# A nanobody against a MaoC-like domain

The site on this MaoC-like domain-containing protein, from a Chloroflexota bacterium, poses a mixed chemical problem. Its helices present largely nonpolar side chains, broken by a few hydroxyls and a glutamate, while the adjoining loop and strand offer backbone groups that can hydrogen bond. A binder has to cover the greasy surface without stranding the polar groups.

Target: MEKVIFEEVATGQPLPLLSFHLSRDDVISFHHTVGNRRHDFVSPVMVLAIAMSKMTEVMPLPFSTLHVGQQLAWYSPVLIDDHLNGQFILRNRRHSENSIFHYFDLEISKSGKLIADGKITLQTEA

Starting nanobody: QVQLQESGGGSVQAGGSLTLSCAASGYTYGVYVTGWFRQAPGKENEGVAAIITFSGGATYADSVKGRFTISRDNAKDTVYLRMNSLKPEDTAIYYCASWNFVFGGDGGKRYWGQGTQVTVSS

A model of the two together, with the target as the first chain:
Amino acid sequence: MEKVIFEEVATGQPLPLLSFHLSRDDVISFHHTVGNRRHDFVSPVMVLAIAMSKMTEVMPLPFSTLHVGQQLAWYSPVLIDDHLNGQFILRNRRHSENSIFHYFDLEISKSGKLIADGKITLQTEA
Amino acid sequence: QVQLQESGGGSVQAGGSLTLSCAASGYTYGVYVTGWFRQAPGKENEGVAAIITFSGGATYADSVKGRFTISRDNAKDTVYLRMNSLKPEDTAIYYCASWNFVFGGDGGKRYWGQGTQVTVSS
């Protein structure tokens, strides 16, 4: 798989299209890990967490990286065993003191239909 | 308040193995990353390995790939670093750290353990 070098991503550059599957086991494991006992449903947080996990597989992050902000809108529910695509696009980098803030757009789709979009903010050391 | 306790450090000869443990308590709702960092005398702190506890997704520094393995036991809230084929260059204080991966509601704060010494003699 092609790897993207985080520091070389240009403003406006889309990352490789991500593909992921929301298995029943993943749903159960996620809810157990976050200390909540719920029935088999797919939460928006789980979808975001998987999308970000998949992003780090194609674009390894510096160990200093922190997830410091998010804003997402959800248009359709996600079901167990759905197959989704995720697209991250770097929109901006801002330097502040000893930190760099990286602003990504994220779009999540199922079979070509948009189901969520929004913004993710990461912080690294300058 | 998240608290981390490392264990498993010690002295070994080059080519030996050690397994470090990082036991956690006080996690709040969220998806956490736990990682290992090391600092050798006179050097900067460097990341060694990290794992997303929910998914098991792991990342390694190039210097340890193929030799170190990070894993987790979520029932015990413990993350392990199995270190094989140790070299004198791996000598350092190893710190575990944990932070909220998705819900950075604590401002992305990173929590640290006290450190455990690993010494590899030639």

All structures here are predicted, and every statement about binding is computed from them, not measured. Residues are numbered sequentially along each chain, not by an antibody scheme. Mutations are always in the nanobody, and each round is compared with the parent, the best design up to that point.

## The rim of the interface

Round 1 makes Y29F+T53S+G107D. In CDR1, Y29 rests against target V34, while T53 in CDR2 and G107 in CDR3 only graze target T33 and V68, respectively. The predicted effect is that binding gets much weaker. No reliable pose emerges, and such light contacts do not reveal which mutation is responsible.

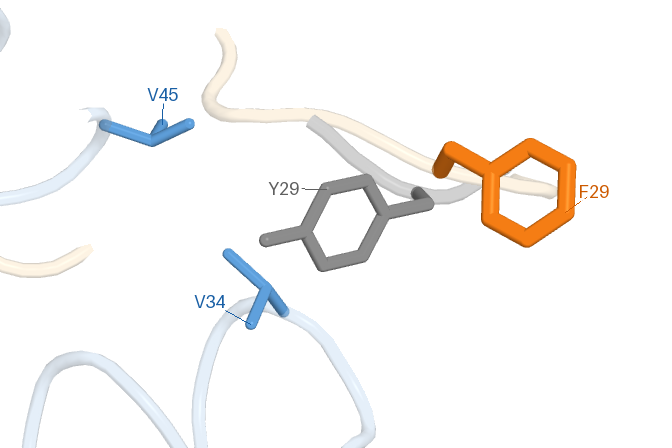
Y29F near target V34 and V45, with the variant laid onto the earlier pose; in the close-ups the old side chain is gray, the new one orange and target residues blue. Only one of the repeated predictions is pictured each time, with dashes for its possible hydrogen bonds; the text counts only contacts that most of the models share.

Round 2 makes F103L in CDR3, where the phenylalanine just reaches target Q70. The predicted effect on binding is negative. The complex can no longer be modelled with confidence, which so faint a contact does little to explain.

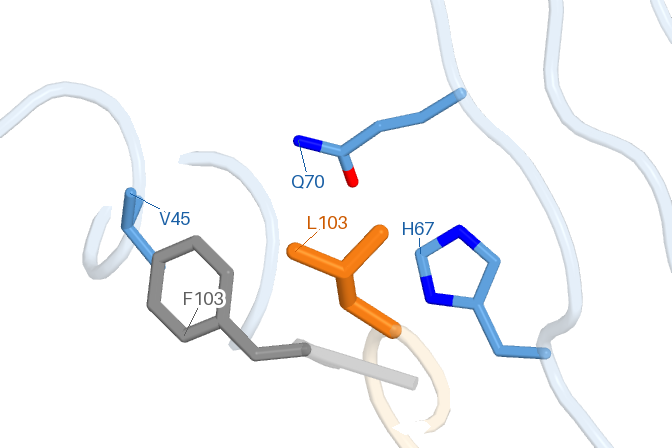
F103L with target V45, H67 and Q70.

Round 3 makes V33T+G57R+G104I, one mutation in each CDR, at positions with no steady target contact. This binder is expected to bind more avidly than the starting design, and it becomes the parent. R57 lies against target E57, I104 meets target V45, and binder T33 still has no steady partner. Nearby, F103 settles against target Q70, G108 forms a backbone hydrogen bond with target H67, and R110 bonds to the backbone of target S64, although Y29 loosens its hold on target V34. Replacing glycines with side chains that suit their neighbours plausibly helps, but no mutation can be credited alone.

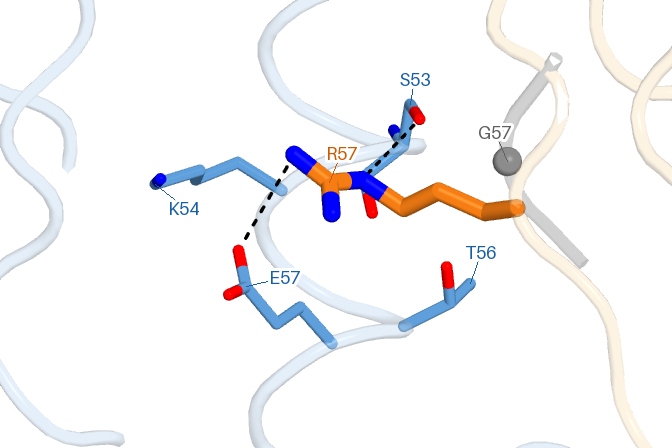
G57R with target S53, K54, T56 and E57.

## CDR1 and CDR2 against the helices

Round 4 makes G30D+V31T in CDR1. G30 skims target T33 and V34, and V31 sits against target F30 and A49. Binding is predicted to get much weaker, with no dependable pose. Both mutations bring polar groups to a mostly nonpolar patch, where shedding water may cost more than it returns.

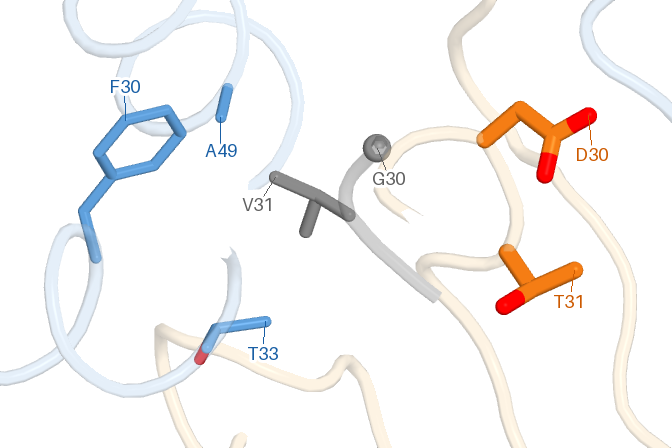
G30D+V31T near target F30, T33 and A49, with the variant laid onto the earlier pose.

Round 5 makes Y29F+I52Y+I104V. Y29 now only brushes target V34, I52 in CDR2 leans on target S53, and I104 covers target V45. The computed effect is strongly negative, and the pose becomes uncertain. Tyrosine may be too bulky at position 52, though the other mutations could contribute, and Y29F also appears in round 1.

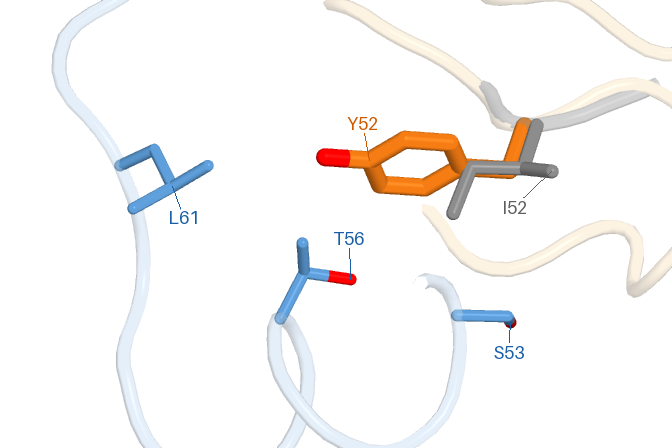
I52Y with target S53, T56 and L61.

Round 6 makes V31I+K109R. V31 touches target F30 and A49, while K109 in CDR3 lies at the fringe of target L66. The variant is expected to bind less avidly than the parent. I31 keeps target F30 but trades A49 for V34, and R109 stays marginal. S55 loses its hydrogen bond to target S53, R110 loses its bond to the target F63 backbone, and V102 leaves target H67. The extra carbon at position 31 may nudge the whole binder out of place.

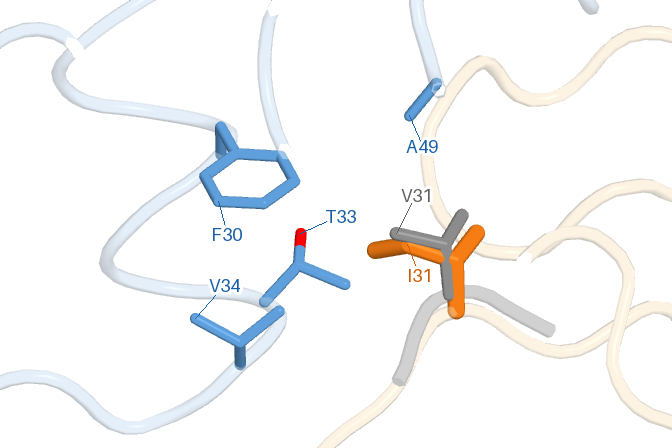
V31I with target F30, T33, V34 and A49.

Round 7 makes F54L+R57N in CDR2. F54 spans target T33, A49 and I50 and makes a backbone hydrogen bond to target S29; R57 adjoins target E57. The predicted effect is weaker binding. L54 contacts only target F30, whereas N57 hydrogen bonds to target E57 and the target S53 backbone, and Y29 regains target V34. The new bonds apparently cannot make up for the surface the ring covered.

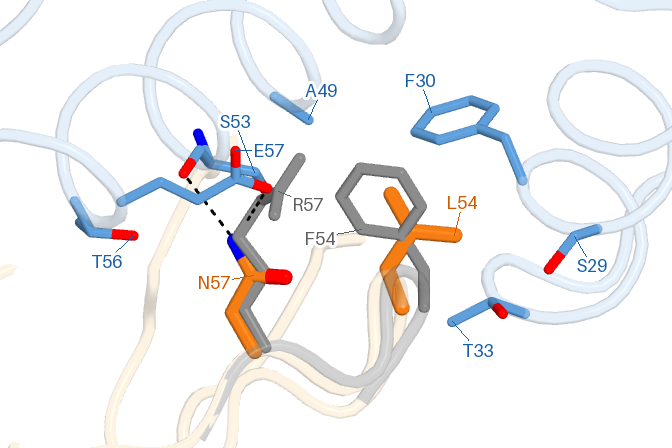
F54L+R57N with target S29, F30, T33, A49, S53, T56 and E57.

## CDR3 along the strand and loop

Round 8 makes F103L again, this time in a parent whose F103 runs along target H67, V68, G69 and Q70, with a backbone hydrogen bond to Q70. The predicted effect is neutral, and the parent is retained. L103 touches only target H67 and V68, but its backbone bonds to both H67 and Q70. Y29 gains target V34 and N36, while G108 loses its bond to target H67. Gains and losses seem to cancel, and the contrast with round 2 suggests that this mutation depends on its surroundings.

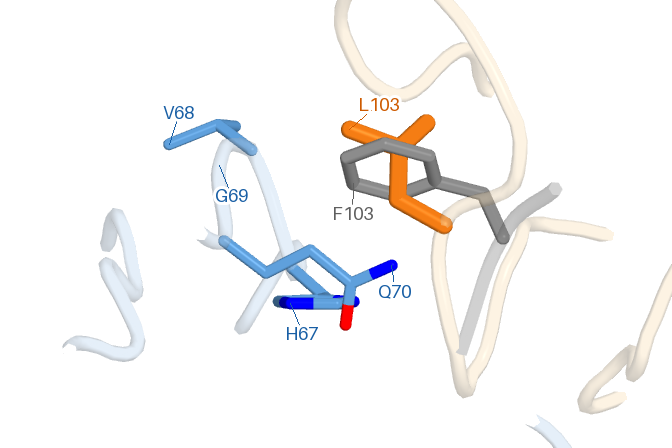
F103L with target H67, V68, G69 and Q70.

Round 9 makes F101P. This CDR3 phenylalanine lies against target M52, S53 and T56, and its backbone hydrogen bonds to target H67. The proline variant is expected to bind far less avidly, and it has no convincing pose. Proline lacks a backbone NH, restricts the loop and has little reach, so it probably serves neither the strand nor the helix.

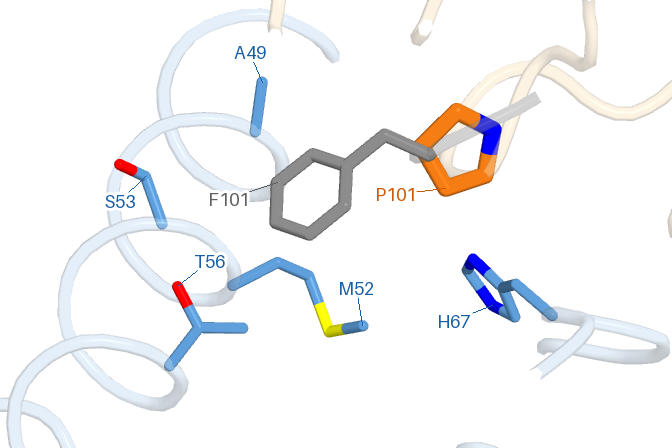
F101P with target A49, M52, S53, T56 and H67.

Round 10 makes R110V in CDR3. The arginine hydrogen bonds to the backbone of target F63, S64 and T65 and rests on target S64 and L66. Modelled binding gets much weaker, and the binder cannot be placed reliably. A guanidinium group can donate to several carbonyls at once, and valine offers neither the donors nor the length.

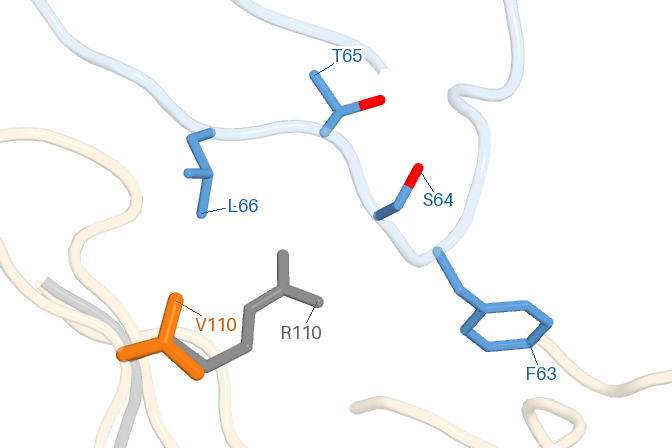
R110V with target F63, S64, T65 and L66.

## Central contacts and their neighbours

Round 11 makes A50F+F54G in CDR2. A50 meets target F63, and F54 covers target T33, A49 and I50, with its backbone bonded to target S29. The modelled effect is sharply negative, leaving no trustworthy pose. A ring at position 50 may crowd the target loop, and glycine at 54 would leave the helical patch bare; either could suffice.

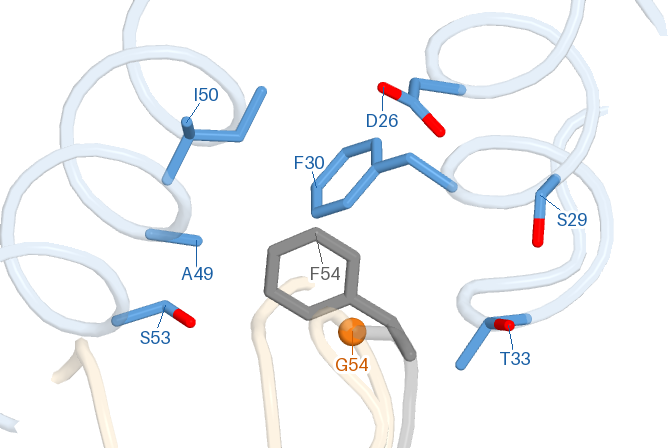
F54G with target D26, S29, F30, T33, A49, I50 and S53.

Round 12 makes N100Y+I104L in CDR3. N100 grazes target H67, and I104 contacts target V45. This binder is predicted to bind less avidly than the parent. Y100 remains peripheral, L104 finds no steady partner, and V102 loses target H67. Isoleucine's branching may be what brings position 104 onto the target valine, although N100Y confounds the comparison.

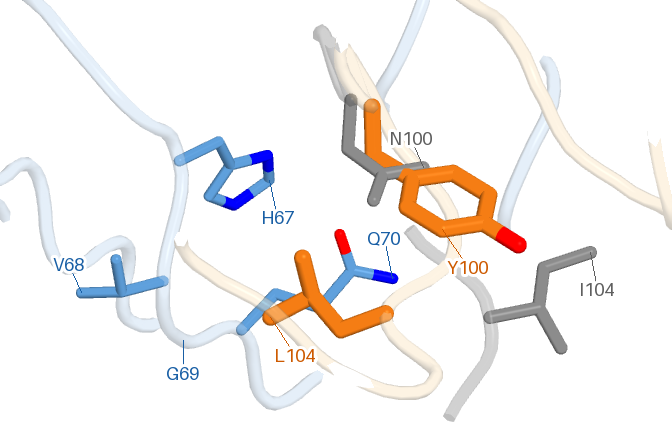
N100Y+I104L near target H67, V68, G69 and Q70, with the old binder laid onto the new pose.

Round 13 makes W99A+R110T. W99 in CDR3 lies against target L66 and hydrogen bonds to the target T65 backbone, beside the bonds from R110 to target F63, S64 and T65. The expected effect is much weaker binding, without a well-defined pose. Both long donors to this loop are gone. Since replacing R110 alone is so costly in round 10, the share due to W99A is unknown.

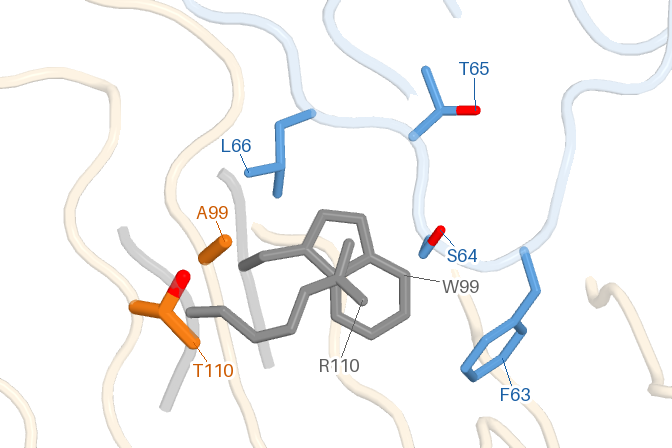
W99A+R110T with target F63, S64, T65 and L66.

Round 14 makes Y29L, where the tyrosine lightly touches target V34. The predicted effect is negative. L29 makes no steady contact, S55 loses its bond to target S53, and V102 and F103 lose target H67 and G69, respectively, although F103 gains a backbone bond to target H67. These distant changes hint that the tyrosine helps orient the binder.

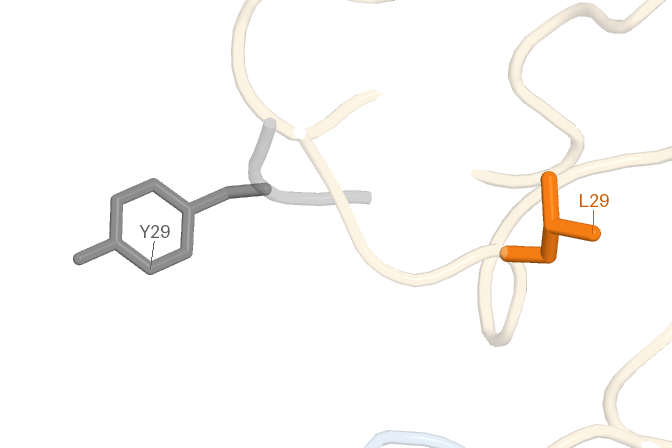
Y29L with the old binder laid onto the new pose and no target residue close enough to draw.

Round 15 makes T53N+V102L+R110N. T53 skims target T33, V102 in CDR3 nestles among target L48, A49, M52 and H67, and R110 bonds to the target loop from F63 to T65. The variant is expected to bind far less avidly, and its placement is unresolved. Leucine may overfill the space at 102, but shortening R110 could account for the result by itself.

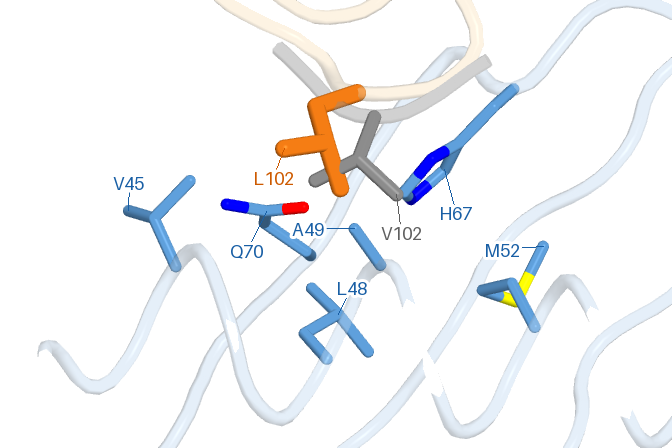
V102L with target V45, L48, A49, M52, H67 and Q70.

## The polar helix edge and the neighbouring strand

Round 16 makes R57T+F103I. R57 lies against target E57, and F103 follows the target strand from H67 to Q70. Binding is predicted to get stronger, and this design becomes the parent. T57 hydrogen bonds to target S53 and E57, while I103 touches target H67 and V68 and makes a backbone bond to H67. Y29 gains target V34 and N36, though R110 gives up target L66 and its bond to target S64. Threonine seems well sized for the polar edge and isoleucine favors an extended backbone, but their contributions cannot be separated.

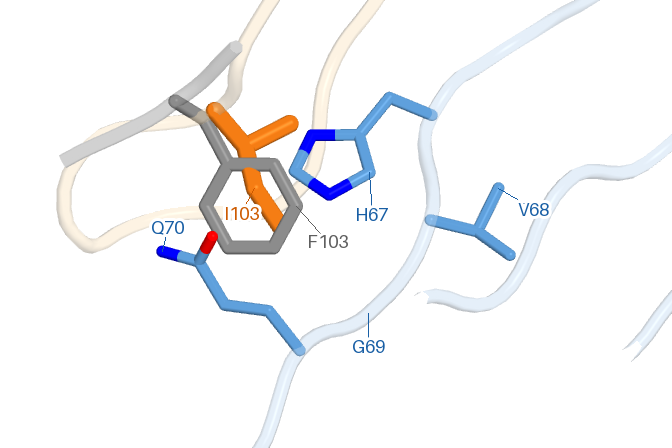
F103I with target H67, V68, G69 and Q70.

Round 17 makes T57S+I103F, starting from T57 bonded to target S53 and E57, and I103 beside target H67 and V68. The computed effect is negative. S57 only brushes target S53, T56 and E57, while F103 again spans target H67 to Q70, with backbone bonds at both ends. Wider strand coverage evidently does not guarantee a better design. Threonine's methyl group may hold its hydroxyl in position, which serine cannot do.

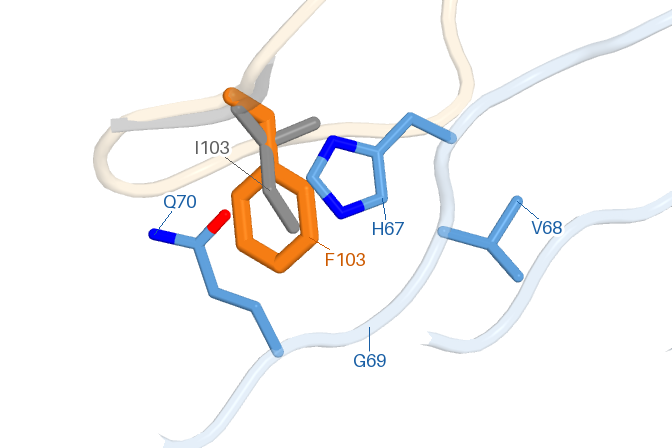
I103F with target H67, V68, G69 and Q70.

Round 18 makes F101L, where the ring contacts target M52, S53 and T56. This binder is expected to bind more avidly than the parent, and the mutation is kept. L101 sits against target A49 and M52 and makes a backbone bond to target H67. I103 extends to target G69 and Q70 and R110 recovers its bond to target S64, while V102 loses target M52 and I103 loses its bond to target H67. Leucine probably fits the nonpolar part of the helix more snugly and, unlike proline, keeps the backbone free to pair with the strand.

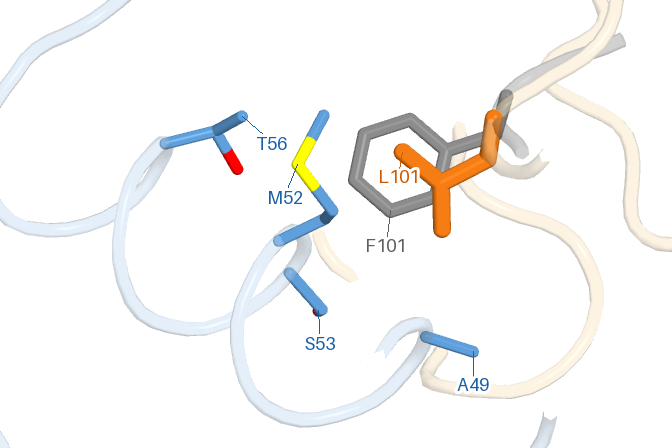
F101L with target A49, M52, S53 and T56.

## The whole interface

The best design overall comes from round 18 and carries V33T+G57T+F101L+F103I+G104I relative to the start. Its interface is modelled with confidence, and it is predicted to bind far more strongly than the starting nanobody.

Final nanobody: QVQLQESGGGSVQAGGSLTLSCAASGYTYGVYTTGWFRQAPGKENEGVAAIITFSGTATYADSVKGRFTISRDNAKDTVYLRMNSLKPEDTAIYYCASWNLVIIGDGGKRYWGQGTQVTVSS

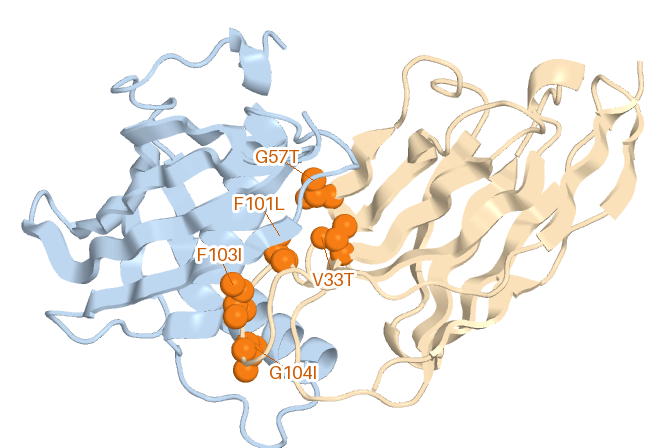
The final complex, with the target pale blue, the binder pale orange and side chains that differ from the start as orange spheres.

## What the target wants

On the helices, the predictions favor closely fitted nonpolar side chains. Binder V31 and the aromatic F54 cover the patch around target F30 and A49, with Y29 at the rim beside target V34. In CDR3, aliphatic L101, V102 and I104 cover target V45, L48, A49 and M52. At the polar edge, the favored partners for target S53 and E57 are the small hydroxyl side chains of S55 and T57.

Along the target strand from H67 to Q70, the predictions favor backbone hydrogen bonds from binder positions 101, 103 and 108, with isoleucine at 103. The target's F63 to T65 backbone calls for the long donor R110, flanked by W99 on target L66 and by A50 and framework F37 on target F63.

The clearest things to avoid, each tested alone, are proline at 101, valine at 110 and leucine at 29. Combined mutations also argue, less directly, against other short residues at 110, polar groups at 30 and 31, a smaller residue at 54, and extra bulk at 31, 50, 52 or 102.